Designing a minibinder against an AsnC family regulator

The target is an AsnC family transcriptional regulator from Psychrobacter, or possibly one domain of it: MKTPDLLDNFDKEILRTLQEDNKTSLKLLSEKVCLSIASVQRRIKKMEDSGVISTNTAVVDPIKIGKLITIVVEIHIEKSHSSKMDELKKSFSEPPIQQCYYVTGDADFILILVVSSMEEYSVIRKELFYDNPNIKWFRTMIVMDRVKSTLHQLI

The starting binder has 77 residues: MSLFMEELTLLYKDGDEASKEFLEMLLEMAEDALENVSKDGNYEVEIKVEEVEDGYVLVSAFVYNKDDEEFIKALQN

Predicted complex (target, then binder):
């Protein structure tokens, strides 16, 4: 599918700046991109309304709030249960699942969880995986080092 | 319904204190998993240890049903 190229170089520079510091004032943006404040404001609103800027939220460091353990889970479903795919996607779209990807390859889903303790993960394992008859088996991988974890786009 | 339930893996580095802590967690998780599934069948834990590089060992805990002949054959290879 071809992505429309509706962004010009001014839009891209605004996006790059906001990804580094979302609190950058309209005045500073205006000075940086050499456009009027009104033009910058209009462009930001257009990008928000179209969904190019999907959210404006704070990014929280999990370690600083006591979520010290990151876990990667591979989910393998029974092929006879493929009609249950929407149900599985729904169950994996809720907290405490941080990320869920339906993937090509040997695994069916890749999940990312960030938890405070292995006891917390044990509760999650029981409720979401062991008690779910659609799952054939799963693999738990404890993350030893969060080398890079960002949703930052290269623009 | 499922004959193989969970695999837990850890790359263990000899002499590394964090690796010891992760190994303890892996073993506790395998024991907890066994308790969760034992009422639904004849489940067991198998520990497989493989040296992959100098000073690095892959530890795998498999929580599996003893009736899973295909899985048991795979463990023996």
């Amino acid at each position: 599918m071809k992505t429309p190229d509706l962004l010009d170089n001014f839009d891209k520079e605004i996006l790059r700046t906001l990804q580094e510091d979302n609190k950058t004032s309209l005045k500073l943006l205006s000075e940086k991109v050499c456009l009027s404040i009104a033009s910058v404001q209009r462009r930001i609103k257009k990008m928000e309304d179209s969904g190019v800027i999907s959210t404006n939220t704070a990014v929280v460091d999990p370690i600083k709030i006591g979520k010290l353990i990151t876990i990667v889970v591979e989910i393998h479903i029974e092929k006879s249960h493929s009609s249950k795919m929407d149900e599985l996607k729904k169950s994996f779209s809720e907290p405490p699942i941080q990320q869920c990807y339906y993937v090509t390859g040997d695994a069916d889903f890749i999940l990312i969880l960030v938890v405070s303790s292995m006891e917390e993960y044990s509760v999650i394992r029981k409720e979401l995986f062991y008690d779910n008859p659609n799952i054939k088996w799963f693999r738990t991988m404890i993350v030893m080092d969060r080398v890079k974890s960002t949703l930052h786009q290269l623009i | 319904m499922s004959l193989f339930m969970e695999e837990l893996t850890l790359l263990y580095k000899d002499g590394d204190e964090a690796s010891k802590e992760f190994l303890e967690m892996l073993l506790e998780m395998a024991e907890d998993a066994l308790e969760n599934v034992s009422k639904d069948g004849n489940y067991e834990v198998e520990i497989k240890v493989e040296e992959v590089e100098d000073g690095y060992v892959l530890v795998s805990a498999f929580v599996y049903n003893k009736d899973d002949e295909e899985f048991i054959k795979a463990l023996q290879n």

The site combines a target strand, Lys136 to Ile142, with a helical face bearing Met118, Arg125 and Tyr130. The binder's first strand pairs with that strand, and its first helix lies against the helical face. Residues numbered above 77 are the target's; lower numbers are the binder's unless marked otherwise.

Every structure and outcome here comes from a computer model's assessment of the interface, not from measurement. Each design is built on the best so far, the incumbent, and compared with it.

In the starting binder, Met5 and Val37 both rest against Tyr130, and Met5 pairs its backbone with Phe138. With M5V and V37L, does the binder become less sticky toward the target?

Prediction: No, it becomes stickier, and this design is the new incumbent. Val5 keeps the backbone bond but leaves Tyr130, Leu37 stays on the ring, and Lys39 no longer sits near the like-charged Lys126. A longer side chain at 37 may fit the ring better, though either change could be responsible.

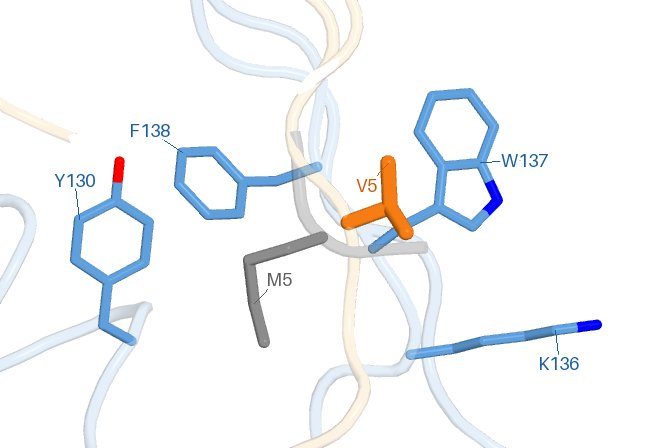
M5V beside target Tyr130 and Phe138, with the old side chain gray, the new one orange and target residues blue. In every panel, a dashed line is a polar contact in that particular model; a bond that most other predictions lack is treated as absent in the text.

Glu6 forms a salt bridge with Arg125 and hydrogen bonds with Tyr130 and Thr140. Glu7 pairs with the target strand and bridges to Arg139, while Ala33 touches Tyr130. Do E6M, E7S and A33Q strengthen, weaken or preserve binding?

Prediction: They weaken it greatly, by this estimate. The binder cannot be placed reliably, plausibly because both arginines lose an acidic partner.

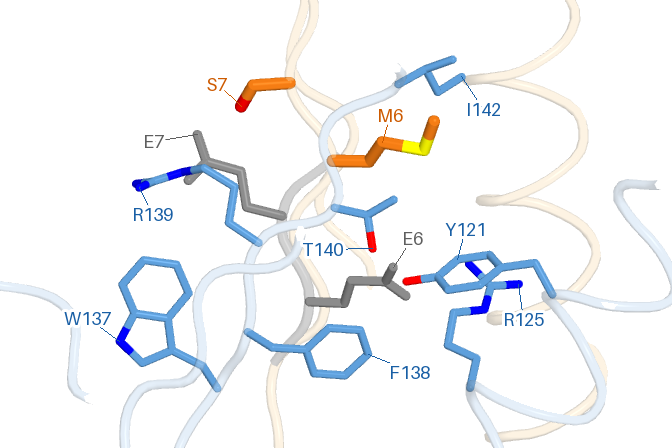
E6M and E7S laid onto the earlier pose, near target Arg125 and Arg139.

E6Y replaces that same Glu6, L8A shortens a leucine lying on Thr140, and L37V trims the residue against Tyr130. How does this design bind compared with the incumbent?

Prediction: Far more weakly, with no trustworthy pose. Tyrosine probably cannot reproduce the glutamate's charged network, and the smaller side chains may give up packing too.

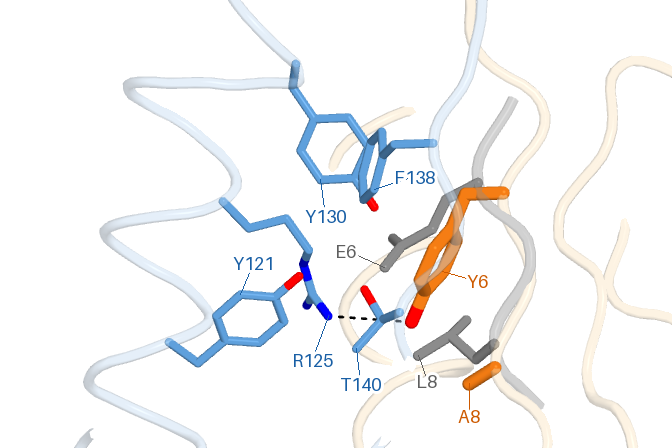
E6Y and L8A with target Arg125, Tyr130 and Thr140.

Met1 has no lasting contact, Met25 nestles against target Ile69, Met118 and Ile142, and Asp32 bonds to Ser122 and Arg125. If the incumbent acquires M1G, M25L and D32E, which way does binding move?

Prediction: Downward, most likely. Gly1 grazes Glu78, Leu25 retains only Met118, and Glu32 keeps Ser122 but loses the Arg125 salt bridge. Met29 also comes off Ile142. Thinner packing or the missing bridge could account for the decline.

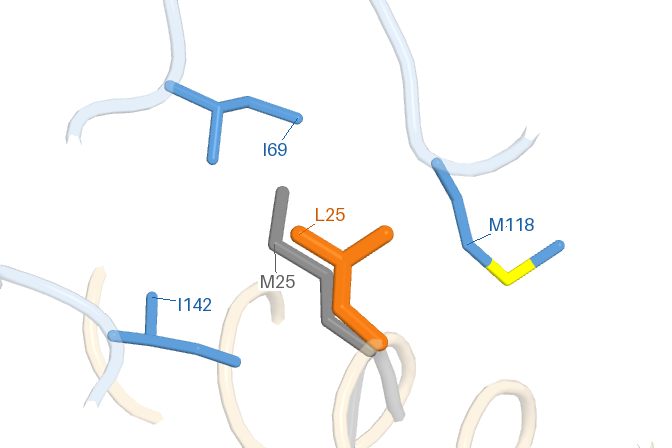
M25L among target Ile69, Met118 and Ile142.

Consider E7L, L10E and L26Q. Glu7 is the partner of Arg139, while Leu10 and Leu26 only brush Met144 and Ile142, respectively. Is the combination harmful or helpful?

Prediction: Very harmful, apparently, and no dependable complex emerges. Losing the Arg139 bridge may matter, as may putting polar groups beside hydrophobic target residues.

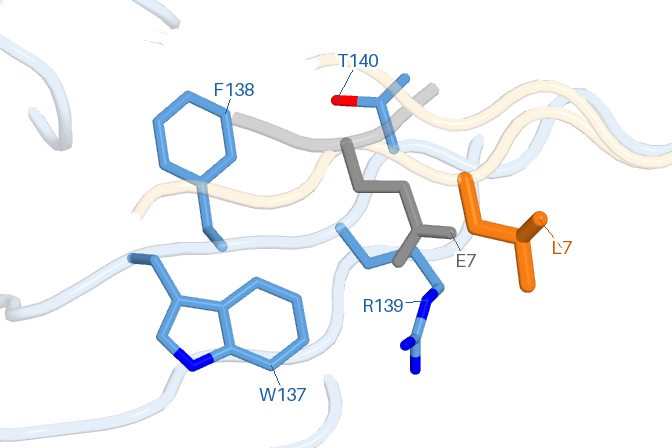
E7L laid onto the earlier pose, along target Trp137 to Thr140.

E6F and E7Q replace the glutamates facing Arg125 and Arg139, and N36F replaces an asparagine that skims Ser122 and Lys126. Would these count as affinity-maturing changes?

Prediction: No, they erode affinity severely, leaving the binder's position uncertain. Glutamine has roughly glutamate's shape without its charge, and phenylalanine has neither, so lost charge pairing is again a reasonable suspect.

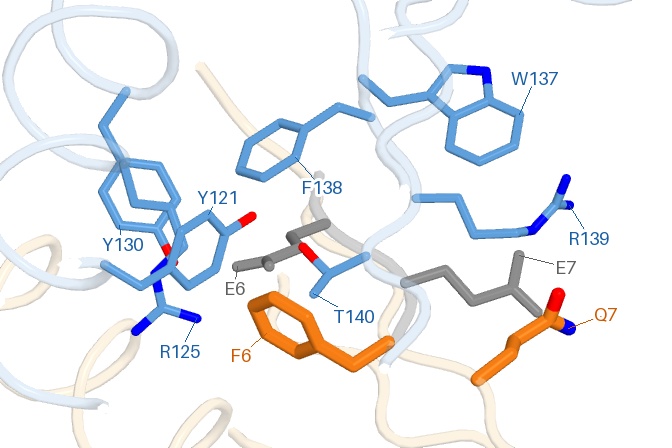
E6F and E7Q laid onto the earlier pose, near target Arg125, Tyr130 and Arg139.

E6D keeps the charge but shortens the side chain that reaches Arg125, Tyr130 and Thr140. N36K puts a lysine in place of the lightly engaged Asn36. Does the binder become less sticky?

Prediction: Yes, less sticky. Asp6 holds the salt bridge and the Tyr130 hydrogen bond but misses Thr140, and Ala33 leaves Tyr130. Lys36 bonds to Ser122 and lies against Tyr130 and Lys126. Reach may matter at position 6, or a positive charge beside Lys126 may be costly.

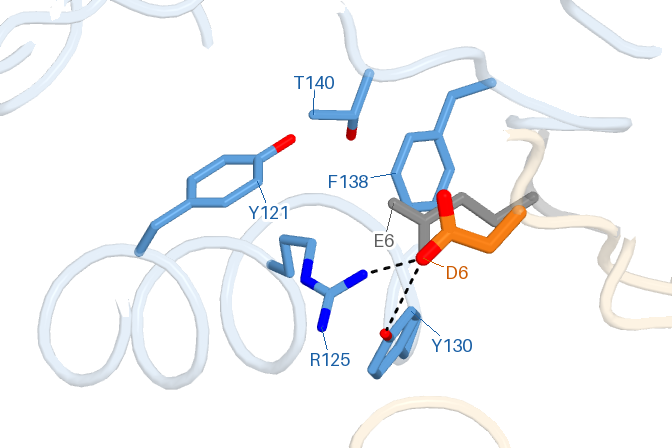
E6D with target Arg125, Tyr130 and Thr140.

Met29 sits among Met118, Tyr121, Thr140 and Ile142, and Glu7 still bridges to Arg139. What is your best estimate for E7T with M29W: is binding strengthened, weakened or preserved?

Prediction: Weakened sharply, with no credible docking. Tryptophan may be too bulky for this hollow, but the lost Glu7 charge is an equally available explanation.

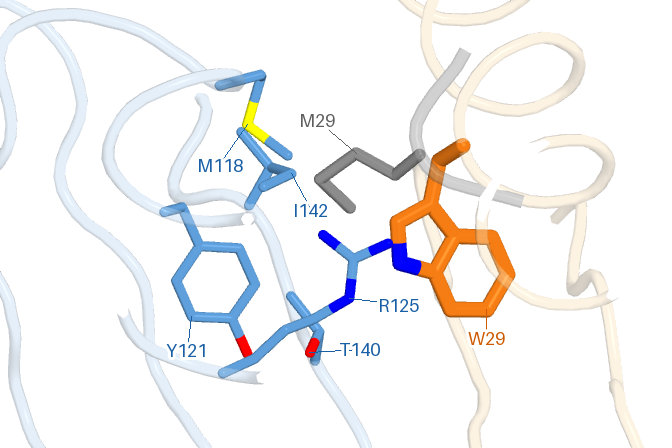
M29W among target Met118, Tyr121 and Ile142.

Val5 meets Phe138 through its backbone, and Leu37 leans on Tyr130. How does a design with V5L and L37K compare with the incumbent?

Prediction: It binds more weakly. Leu5 keeps the backbone bond and adds Trp137, and Lys37 still touches Tyr130, so the contacts alone do not explain the loss. Perhaps a flexible, charged lysine covers the ring less well than leucine.

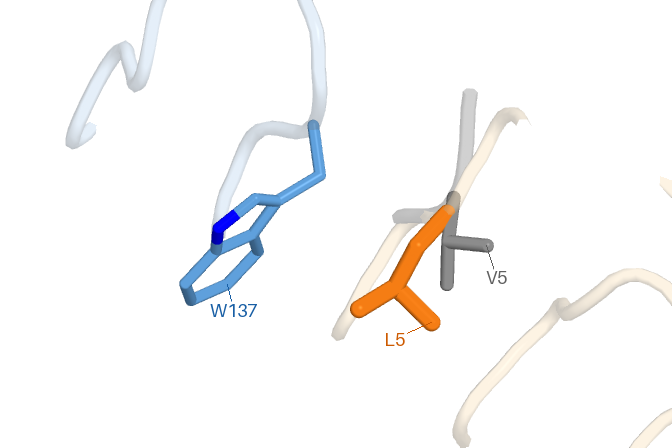
V5L beside target Trp137.

Now take L3P, T9V, M25L and N36I. Leu3 has no regular partner, Thr9 pairs its backbone with Thr140, Met25 contacts target Ile69, Met118 and Ile142, and Asn36 skims the target helix. Which way does binding move?

Prediction: Upward, most likely, and all these changes enter the incumbent. Val9 keeps the backbone bond and adds packing against Arg139, while Ile36 settles on Lys126 and Tyr130. Pro3 stays unengaged and Leu25 touches Met118 and Ile142. Glu6 loses its packing against Arg125, and Ala33 leaves Tyr130. The gain plausibly comes from nonpolar side chains at 9 and 36 meeting the ring and the hydrocarbon stems of arginine and lysine. M25L has now appeared in both a loss and a gain, so its own effect is unclear.

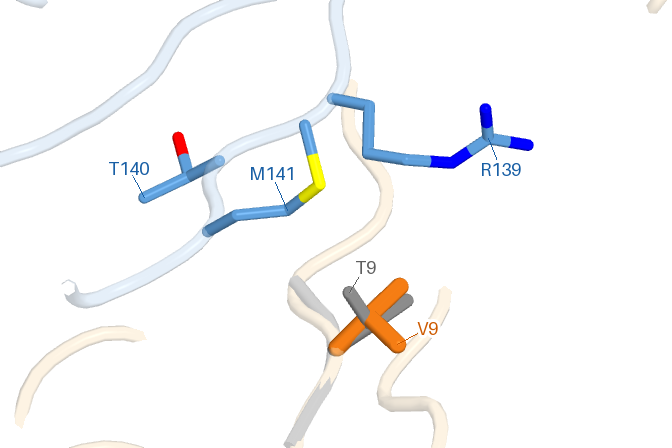
T9V with target Arg139, Thr140 and Met141.

Phe4, in the opening loop, lies against Trp137, and Ser19, in the helix, just reaches Met144. Are F4D and S19F harmful or helpful?

Prediction: Harmful, apparently. Yet Asp4 gains a backbone bond and a salt bridge with Lys136, and Pro3 finds Phe129, Tyr130 and Ile135. Phe19 makes no stable contact. Added contacts need not mean a better design: an exposed salt bridge may not repay the lost nonpolar packing.

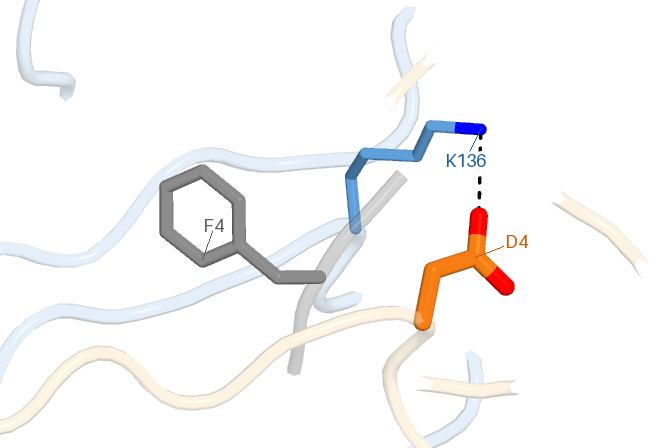
F4D beside target Lys136, with the old binder laid onto the new pose.

Ser2 touches Trp137 and Leu11 grazes Met144. Phe22 covers Ile142 and Met144, and Leu25 covers Met118 and Ile142. Would S2R, L11A, F22R and L25D mature affinity?

Prediction: No, they erode it. Arg2 bonds to the Ile135 backbone and Ala11 still grazes Met144, but Arg22 keeps only Ile142 and Asp25 only Met118. Pressing charges onto a hydrophobic patch is the likely cost, since they must shed water to sit there.

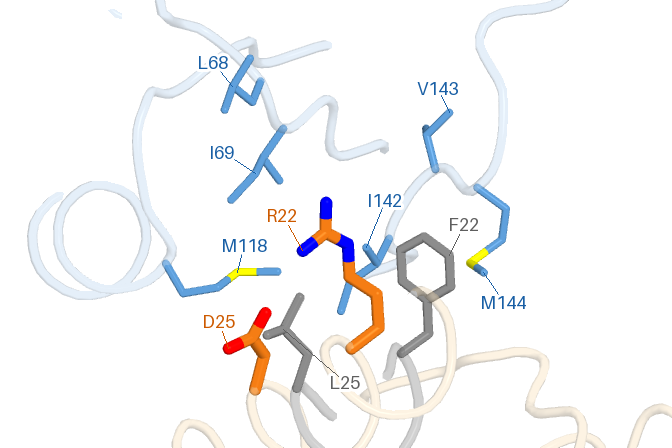
F22R and L25D facing target Met118, Ile142 and Met144.

F4L replaces the ring against Trp137, L8I reshapes the strand residue on Thr140, and A74S alters a second-helix position with no persistent target contact. Does the binder become less sticky?

Prediction: No, it becomes stickier, and this design takes over as incumbent. Leu4 rests on Lys136 and pairs with its backbone, Ile8 stays on Thr140, and Ser74 remains free of the target. Pro3 now meets Tyr130 and Phe138, and Glu6 shifts its packing from Tyr130 to Arg125. Isoleucine's preference for strands may help. So may the extended backbone pairing, although Asp4 makes that bond too in a losing design.

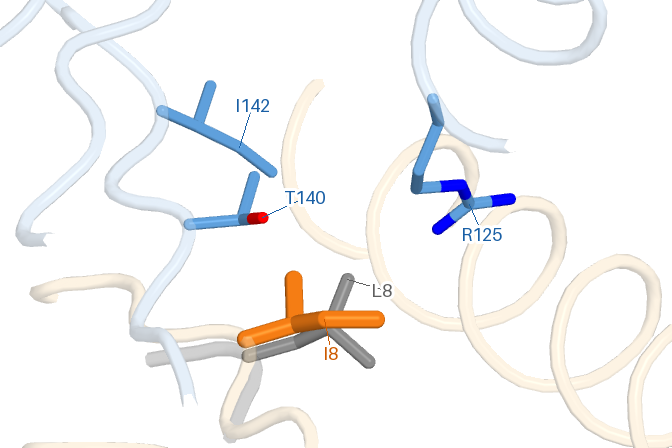
L8I with target Arg125, Thr140 and Ile142.

Leu11 lightly touches Met144, Leu37 sits on Tyr130, and Glu44, in the second strand, has no target partner. Do L11V, L37V and E44V strengthen, weaken or preserve binding?

Prediction: They weaken it greatly, by this estimate. The valines match their predecessors' contacts, while Glu28 leaves Met118 and Glu6 regains packing on Tyr130. That hardly explains so large a drop. A preference for leucine at 37 would fit the earlier designs, but effects on the binder's own fold are also possible.

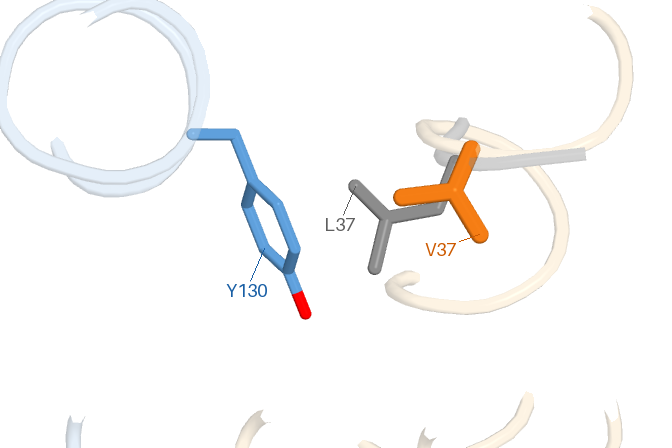
L37V against target Tyr130.

In the incumbent, Met1 lies on Pro133 and Leu26 brushes Ile142. Suppose it acquires M1G and L26F: where does binding go?

Prediction: Downward, most likely. Gly1 only grazes Glu78, and Phe26 gains nothing on Ile142. The opening segment rearranges: Pro3 leaves Tyr130 and Phe138, Leu4 trades its Lys136 backbone bond for contact with Trp137, and Val5 and Glu6 pack against Tyr130. Methionine may be a useful anchor, or the larger Phe26 may crowd the binder.

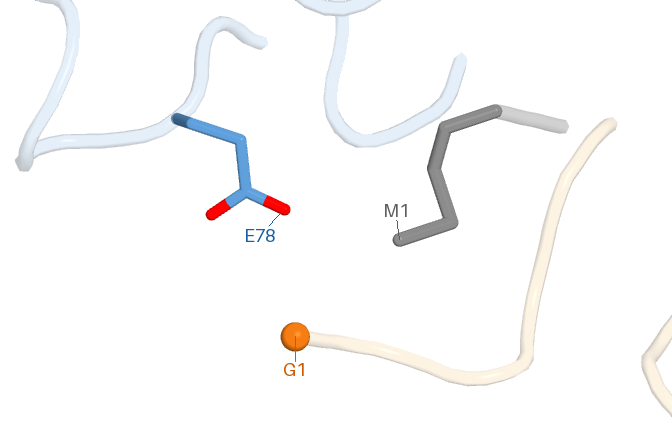
M1G near target Glu78, with the old binder laid onto the new pose.

Phe22 covers Ile142 and Met144, while Met29 reaches target Ile71, Met118, Tyr121 and Ile142. Are F22N and M29A harmful or helpful?

Prediction: Neither, apparently, and the incumbent stays. Asn22 keeps Ile142, and Ala29 keeps Met118 and the backbone hydrogen bond to Arg125. These large side chains seem less essential than their contacts suggest. The opening segment rearranges just as in the previous design, so that shift alone need not signal a loss.

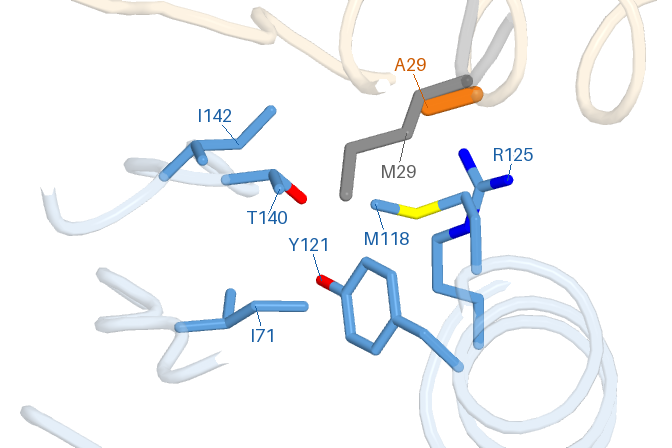
M29A among target Ile71, Met118, Tyr121 and Ile142.

Neither Ser38, in the first helix, nor Asn65, in the third strand, consistently meets the target. Would S38N and N65K be harmful or helpful?

Prediction: Harmful, apparently. Neither new residue engages the target, and the opening segment shows the same shift seen in the neutral design. The contacts offer no clear explanation.

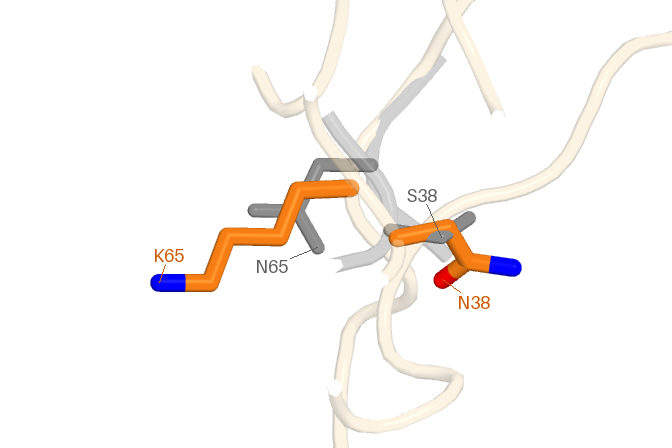
S38N and N65K, with no target residue close enough to draw.

The best design overall is therefore the incumbent formed by adding F4L, L8I and A74S: MSPLVEEIVLLYKDGDEASKEFLELLLEMAEDALEILSKDGNYEVEIKVEEVEDGYVLVSAFVYNKDDEEFIKSLQN

Relative to the start, it carries L3P, F4L, M5V, L8I, T9V, M25L, N36I, V37L and A74S. It is predicted to bind far better than the starting binder, with a confidently modelled interface.

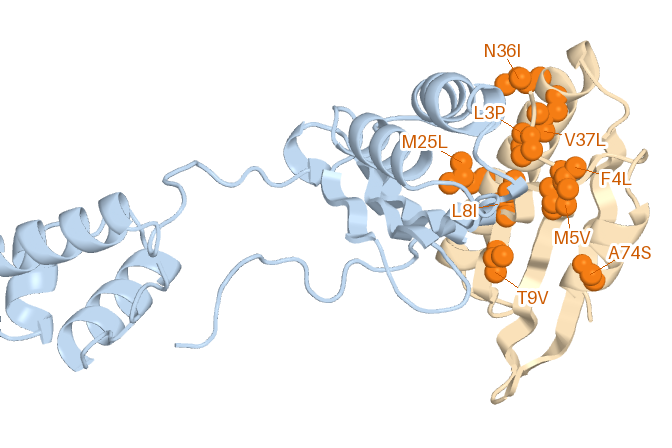
The whole final complex, with the target pale blue, the binder pale orange and side chains that differ from the start as orange spheres.

What, then, does this target want? The predictions favor a binder whose backbone, from position 4 to 9, pairs with target Lys136, Phe138, Thr140 and Ile142. Along that strand they favor glutamate at 6, long enough to reach Arg125, Tyr130 and Thr140, and glutamate at 7 for Arg139. Nonpolar residues flank these in the best design: Pro3, Leu4, Val5, Ile8 and Val9.

On the binder's first helix, they favor Ile36 and Leu37 around target Tyr130, Asp32 facing Ser122 and Arg125, and a nonpolar residue at 25 against Met118 and Ile142. Phe22 and Met29 also cover that patch, although smaller, uncharged replacements are tolerated together.

Because every design combines changes, these preferences remain inferences. With that caution, the predictions argue against replacing either strand glutamate, placing charges at 22 and 25 or lysine at 36 or 37, shortening Leu37, cutting Met1 to glycine, and forcing tryptophan into position 29.